Side-chain edits in a nanobody against a DUF3768 domain-containing protein

The starting design was a 112-residue nanobody (VHH), modelled with all three CDRs and part of its framework against a DUF3768 domain-containing protein from Hyphomicrobiales. Every structure and every effect on binding described here was predicted by computation, not measured.

Target sequence, possibly one domain of the protein: MSNDPAIVAKIRELNDQLRTTATGGKIVIVGALSGQPLSEHAAALSHVRRFDKFDEGNDPYGEHDFGAFEIDGQRYHWKIDYFALDEMSGSEHPEDPNVTVRVLSIYYAEDQ

Starting nanobody: EVQLVESGGGLVQAGGSLRLSCVASGINIEFEVMAWYRQPPGNERDWVATIFRDRTKEADSVKGRFTVSRDNAKNTLYLQMNSLEPEDTATYYCWDDLDDIWGQGTLVTVSS

This is the structural model for those sequences.
Amino acid sequence: MSNDPAIVAKIRELNDQLRTTATGGKIVIVGALSGQPLSEHAAALSHVRRFDKFDEGNDPYGEHDFGAFEIDGQRYHWKIDYFALDEMSGSEHPEDPNVTVRVLSIYYAEDQ
Amino acid sequence: EVQLVESGGGLVQAGGSLRLSCVASGINIEFEVMAWYRQPPGNERDWVATIFRDRTKEADSVKGRFTVSRDNAKNTLYLQMNSLEPEDTATYYCWDDLDDIWGQGTLVTVSS
Repeated sequence: MSNDPAIVAKIRELNDQLRTTATGGKIVIVGALSGQPLSEHAAALSHVRRFDKFDEGNDPYGEHDFGAFEIDGQRYHWKIDYFALDEMSGSEHPEDPNVTVRVLSIYYAEDQ
Repeated sequence: EVQLVESGGGLVQAGGSLRLSCVASGINIEFEVMAWYRQPPGNERDWVATIFRDRTKEADSVKGRFTVSRDNAKNTLYLQMNSLEPEDTATYYCWDDLDDIWGQGTLVTVSS
């Protein structure tokens, strides 16, 4: 993975696009959260869309590729994984949407 | 009531190794975004490494020399520091993202 600032900026742009607009990739709710009411899904999706608590400790590379949040005492994670087009291995070029399937997952922090 | 307690600091010669520990209580570190920072004498705190689930990220200045890890059974975060240099001299702190809680720090002094 390159530390090239232009590559990092492109990855961040694509990740932000997916997170805030639901375009350019897939958004999935997984684990125990998937079995909860639609109102909880909507709340979690709203928090992910509005997430802006990126800082040096939790986002040190500046890619905006994961975060943690809390609603009423329940802890959630979201993260973005970069797959090759066959979705069986990781993308070698996360900055290139033509060769990358970008997947944003939302789940309870205690789920694996 | 979240508490983080660092240990393992000390005096070491350049080229040596140390392993720092951060014992957590009040949270399950397996499910947290956690980081190590360091504060060199007379300077600001600098980010060192972050762990989130199976992802680790390290500052360029320590990449290849320092490794962040955890032992979930002991609820303990580690920083393995190899090939230490005098510029690594600092007080090292562990940090929990969601609760924004810091440990008290452990001093590492690297002599030439």

Residues are numbered sequentially along each chain, not by an antibody scheme. The binder's CDR1 reached the target's strands and a short helical stretch at A109 and E110. CDR2 lay over target F66, H77 and K79 and formed salt bridges with D65 and D81, while CDR3 met N58, F69 and R75. Binder framework residues Y37 and W47 rested against the target loop running from E56 to P60.

A script chose the edits. Each candidate was made from, and compared with, the best design so far, called the reference.

Candidate 1. The takeaway for N to I at binder position 28 was that predicted binding improved. Neither side chain at this CDR1 position made steady contact with the target. Elsewhere, binder K63 gained a hydrogen bond to target Y61, but the contacts offered no clear link between the edit and the gain. I28 was carried forward in the new reference.

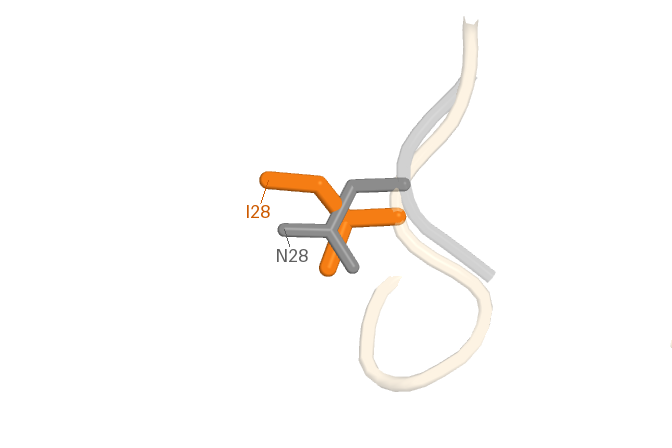
N to I at binder position 28, with the old side chain gray and the new one orange; target residues, blue in these close-ups, are too distant to be drawn here. Dashes in these pictures mark polar contacts in a single prediction; the description keeps to bonds found in a majority of the models.

Candidate 2. R to N at position 55: a far worse binder, by prediction. In CDR2, R55 had formed salt bridges with target D65 and D81, hydrogen-bonded to the backbone of D65 and I80, and lain against K79 despite their shared positive charge. With asparagine, no reliable binding arrangement emerged. A short, neutral amide probably could neither reach these partners nor complement the acidic ones, and R55 stayed.

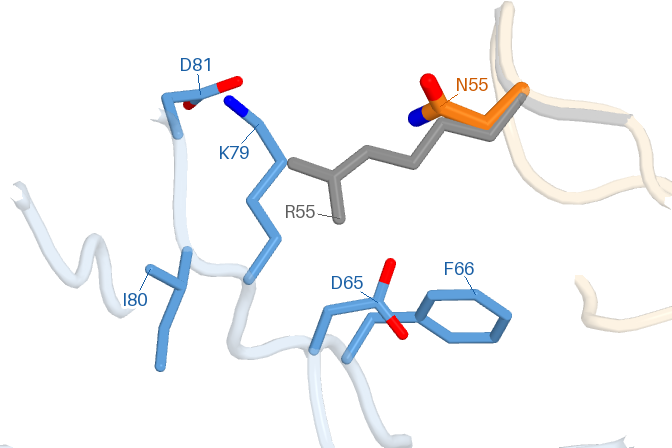
R to N at position 55, laid onto the reference's pose, with target D65, F66, K79, I80 and D81.

Candidate 3. Under F to Y at position 31, the modelled interface became neither appreciably stronger nor weaker. Both CDR1 rings rested on target A109 and E110, and both residues kept a backbone hydrogen bond to H77. Tyrosine's extra hydroxyl evidently fitted but found no new partner. The bond from binder K63 to target Y61 disappeared, which suggested that it mattered little. The reference kept F31.

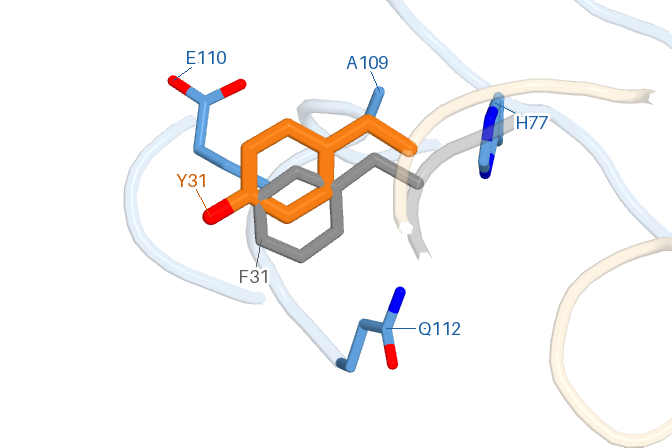
F to Y at position 31, with target H77, A109, E110 and Q112.

Candidate 4. For L to T at position 98, the takeaway was a sharp deterioration in predicted binding. L98, in CDR3, had covered target A68, F69 and R75 on the strands, and the threonine version could not be placed on the target with any certainty. Threonine is shorter and carries a hydroxyl, so it probably made a poor cover for this patch. The edit was dropped.

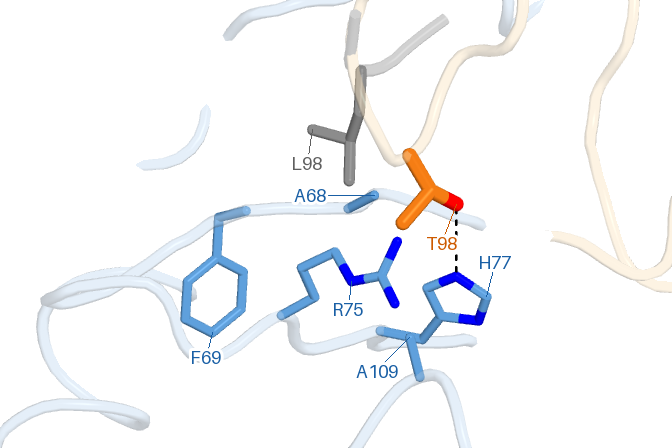
L to T at position 98, with target A68, F69, R75, H77 and A109.

Candidate 5. V to I at position 33: a better predicted binder. V33, in CDR1, had sat against target N58 and F66, and isoleucine kept those contacts while also reaching G67. Isoleucine retains valine's branch at the beta carbon and adds one carbon. That extension plausibly filled space above the glycine, which has no side chain of its own. The reference now carried I28 and I33.

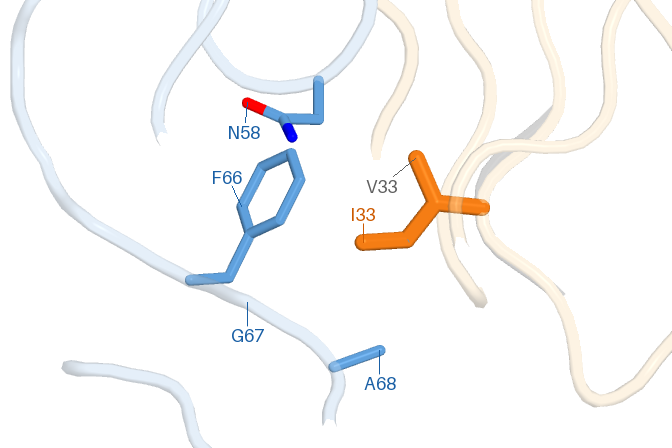
V to I at position 33, with target N58, F66, G67 and A68.

Candidate 6. Under I to L at position 33, the computed interface became weaker. Leucine still touched target N58 and F66 but no longer reached G67. The two side chains have the same atoms, with leucine branching one carbon farther from the backbone. Shape, and not hydrophobic bulk alone, therefore seemed to matter here, and I33 remained.

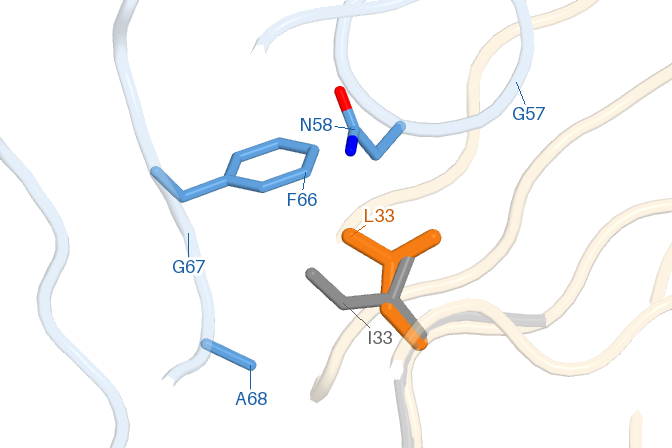
I to L at position 33, with target G57, N58, F66, G67 and A68.

Candidate 7. The takeaway for T to Y at position 50 was that predicted binding deteriorated greatly. T50, in CDR2, had hydrogen-bonded to the backbone of target G57, and the tyrosine version yielded no dependable model of the complex. Tyrosine also has a hydroxyl, but at the far end of a ring. It probably overshot the bonding position and crowded a target loop already flanked by binder Y37 and W95. T50 was retained.

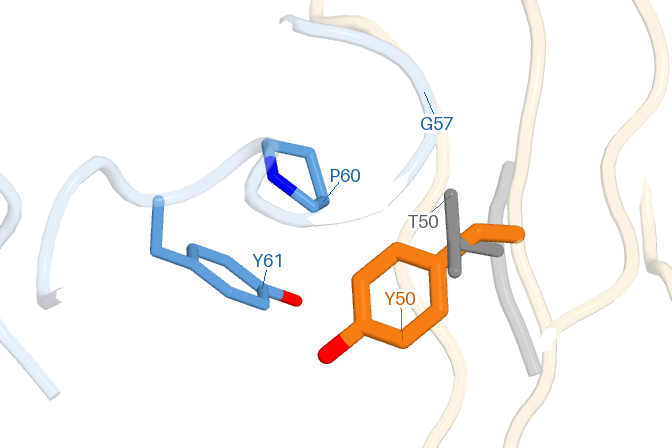
T to Y at position 50, with target G57, P60 and Y61.

Candidate 8. R to W at position 53: a worse binder in the prediction. R53, in CDR2, had lain against target Y107 and Q112 and hydrogen-bonded to the backbone of A109 and Q112. Tryptophan kept only the contact with Q112, and nearby binder R55 stopped resting on target K79. The rigid ring may have fitted awkwardly near the end of the target chain and disturbed its CDR2 neighbor. The reference did not change.

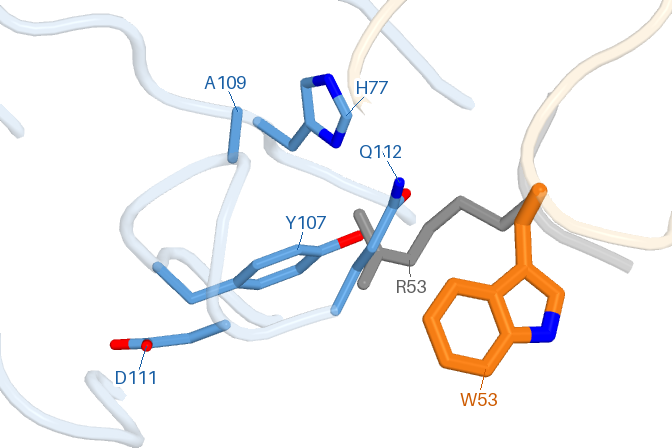
R to W at position 53, with target H77, Y107, A109, D111 and Q112.

Candidate 9. Under R to N at position 55, now in a reference containing I33, the predicted interface became much weaker. Asparagine held no lasting contact, giving up arginine's salt bridges to target D65 and D81, its hydrogen bond to the I80 backbone and its packing against F66 and K79. Binder F52 also left target K79, and binder E58 lost its backbone hydrogen bond to target Y61. R55 thus appeared to help seat the surrounding stretch of CDR2, and it was kept.

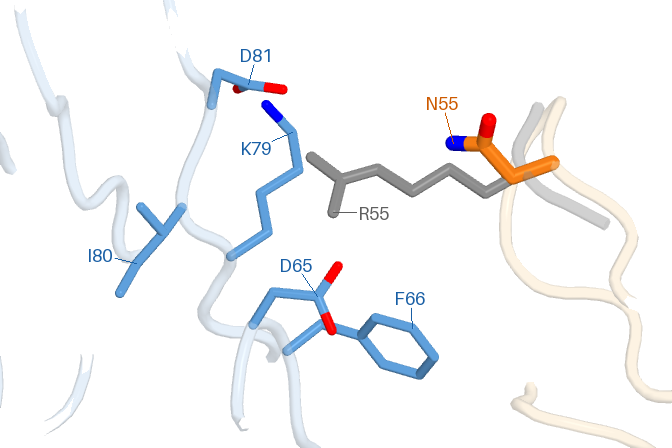
R to N at position 55, with target D65, F66, K79, I80 and D81.

Candidate 10. For L to Q at position 98, the takeaway was a large loss of predicted binding. Glutamine still reached target A68 and R75 but lost leucine's contact with F69, while binder R53 lost its hydrogen bond to the backbone of target Q112. Glutamine has the length that threonine lacked, yet both fared badly. The likely common fault was a polar group where the patch around F69 favored hydrocarbon. L98 stayed.

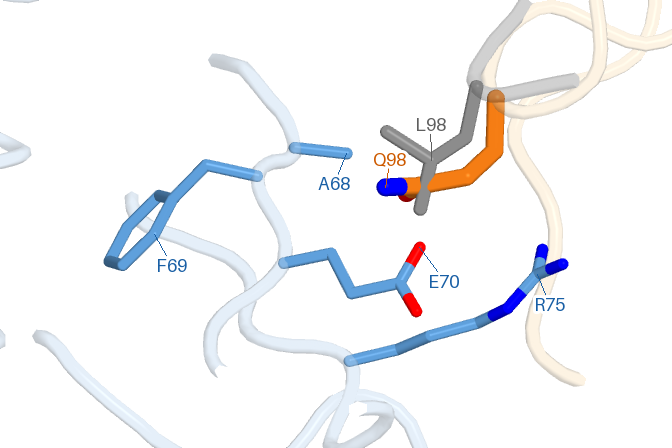
L to Q at position 98, with target A68, F69, E70 and R75.

Candidate 11. R to G at position 55: a worse binder, as modelled. Glycine made no stable contact, so the salt bridges to target D65 and D81 were gone again. Binder F52 came away from target H77 and K79, and binder I33 from target G67, although binder T50 gained packing against target G57. The penalty was smaller than with asparagine, a difference the contacts did not explain. The edit was not adopted.

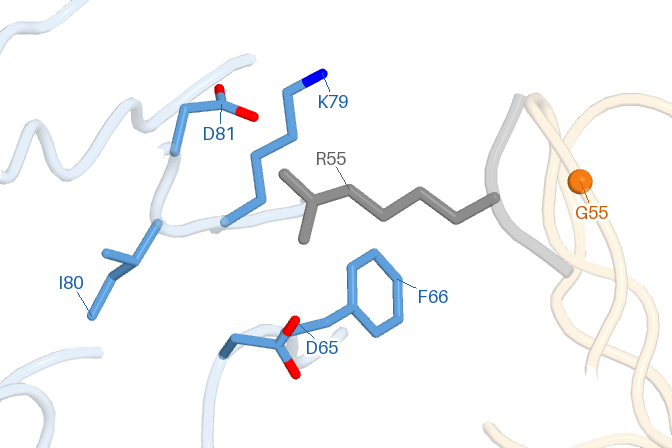
R to G at position 55, with target D65, F66, K79, I80 and D81.

Candidate 12. Under I to P at position 33, the computed interface became far weaker. Proline touched target N58 and F66 but not G67, and the binder shifted on the target. New contacts formed from binder E32 to target F66, from binder A35 to target G57, and from binder W47 to the target's E56 backbone. However, binder F31 lost its hydrogen bond to target H77 and its packing on A109 and E110. Proline restricts the backbone and lacks an amide hydrogen, so it may have distorted CDR1. The reference kept I33.

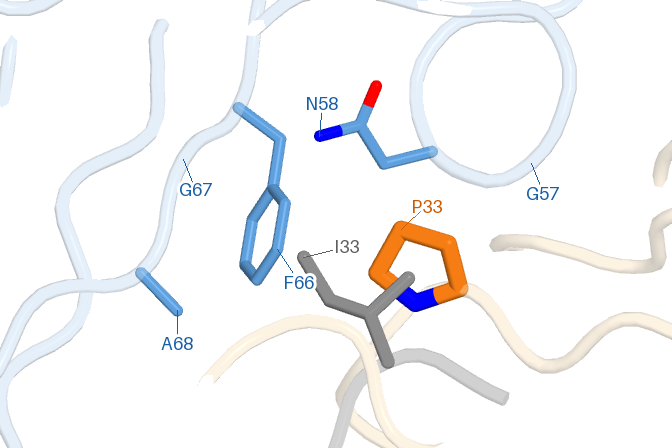
I to P at position 33, with target G57, N58, F66, G67 and A68.

Candidate 13. The takeaway for R to G at position 53 was that predicted binding improved. Arginine's packing on target Y107 and its hydrogen bonds to the A109 and Q112 backbone vanished, leaving glycine just grazing Q112. The contacts alone did not explain the gain. Since bulky tryptophan had done worse than arginine, one possibility was that removing the side chain relieved crowding or let CDR2 turn more easily. G53 joined I28 and I33 in the reference.

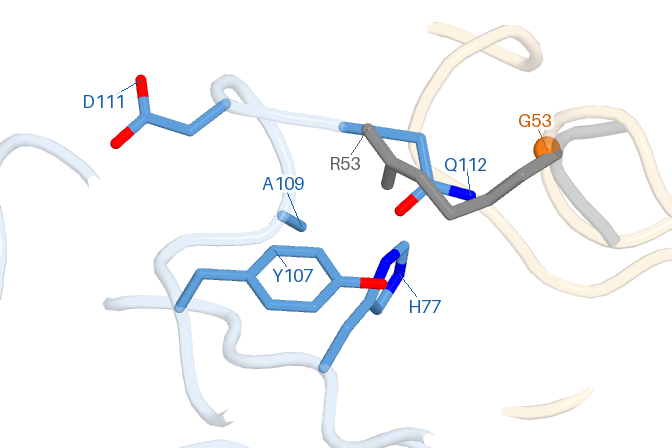
R to G at position 53, with target H77, Y107, A109, D111 and Q112.

Candidate 14. A to K at position 35: a much worse predicted binder. A35, at the end of CDR1, had only brushed target G57, and with lysine the model settled on no trustworthy placement. Acidic target residues D55, E56 and D59 lay nearby, but a complementary charge helps only if the side chain fits. Lysine probably intruded on the space occupied by the target loop. A35 was retained.

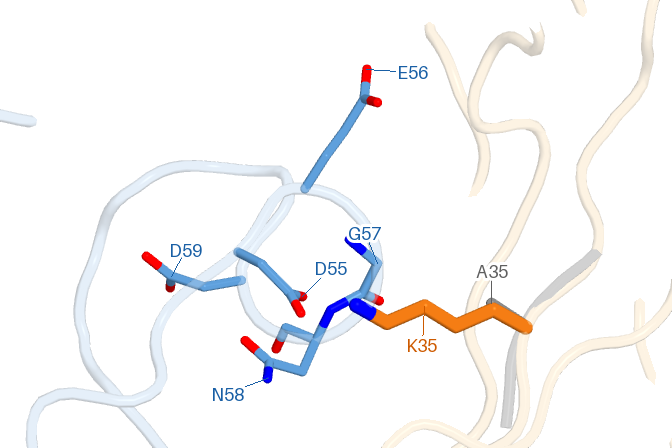
A to K at position 35, laid onto the reference's pose, with target D55, E56, G57, N58 and D59.

Candidate 15. Under D to E at position 99, the predicted interface stayed about as strong as before. Both acidic side chains at this CDR3 position formed a salt bridge with target R75. The long, flexible arginine could presumably accommodate the extra methylene in its partner. With no clear gain, D99 remained.

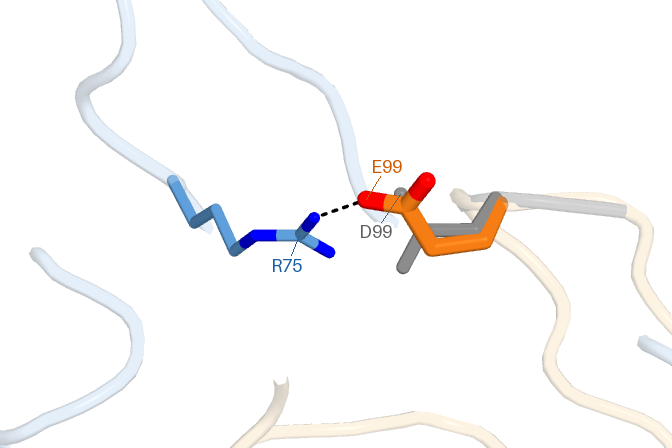
D to E at position 99, with target R75.

Candidate 16. For R to F at position 55, the takeaway was that predicted binding deteriorated severely. No convincing bound arrangement was found. Phenylalanine offered bulk that might have lain against target F66 and K79, but it had no charge for D65 and D81 and no side-chain donor for the I80 backbone. Together with asparagine and glycine, it suggested that this site needed both reach and positive charge. R55 stayed.

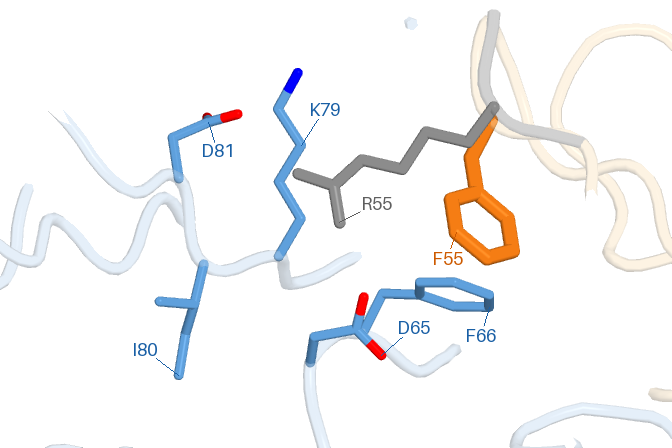
R to F at position 55, laid onto the reference's pose, with target D65, F66, K79, I80 and D81.

The best design overall was candidate 13, carrying N to I at position 28, V to I at position 33 and R to G at position 53. Its predicted binding was far better than that of the starting design, and its interface was modelled with confidence.

Final nanobody: EVQLVESGGGLVQAGGSLRLSCVASGIIIEFEIMAWYRQPPGNERDWVATIFGDRTKEADSVKGRFTVSRDNAKNTLYLQMNSLEPEDTATYYCWDDLDDIWGQGTLVTVSS

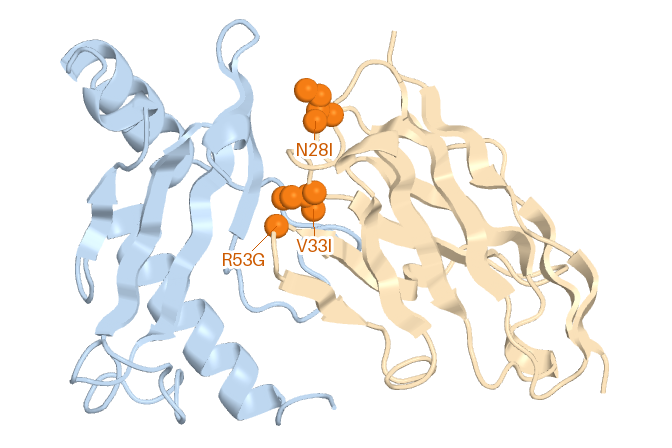
The whole final complex, with the target pale blue, the binder pale orange and the side chains that differ from the start as orange spheres.

For this target, the predictions favored an interface carried by binder positions 55, 98 and 33. Position 55 called for arginine, long and positive, to pair with target D65 and D81. Position 98 called for a nonpolar side chain, leucine, over target A68, F69 and R75. Position 33 did best with beta-branched isoleucine against target N58, F66 and G67. Around these, either F or Y served at binder position 31, and either D or E at position 99. Binder E32, Y37, W47, F52, K57, E58, W95 and D97 also made contacts in the final model but were never varied.

The predictions also favored small residues beside target G57, namely binder A35 and hydrogen-bonding T50. They preferred glycine at position 53 and isoleucine at position 28, for reasons the contacts left open. They argued against neutral replacements at 55, polar ones at 98, leucine or proline at 33, and large side chains at 35, 50 or 53.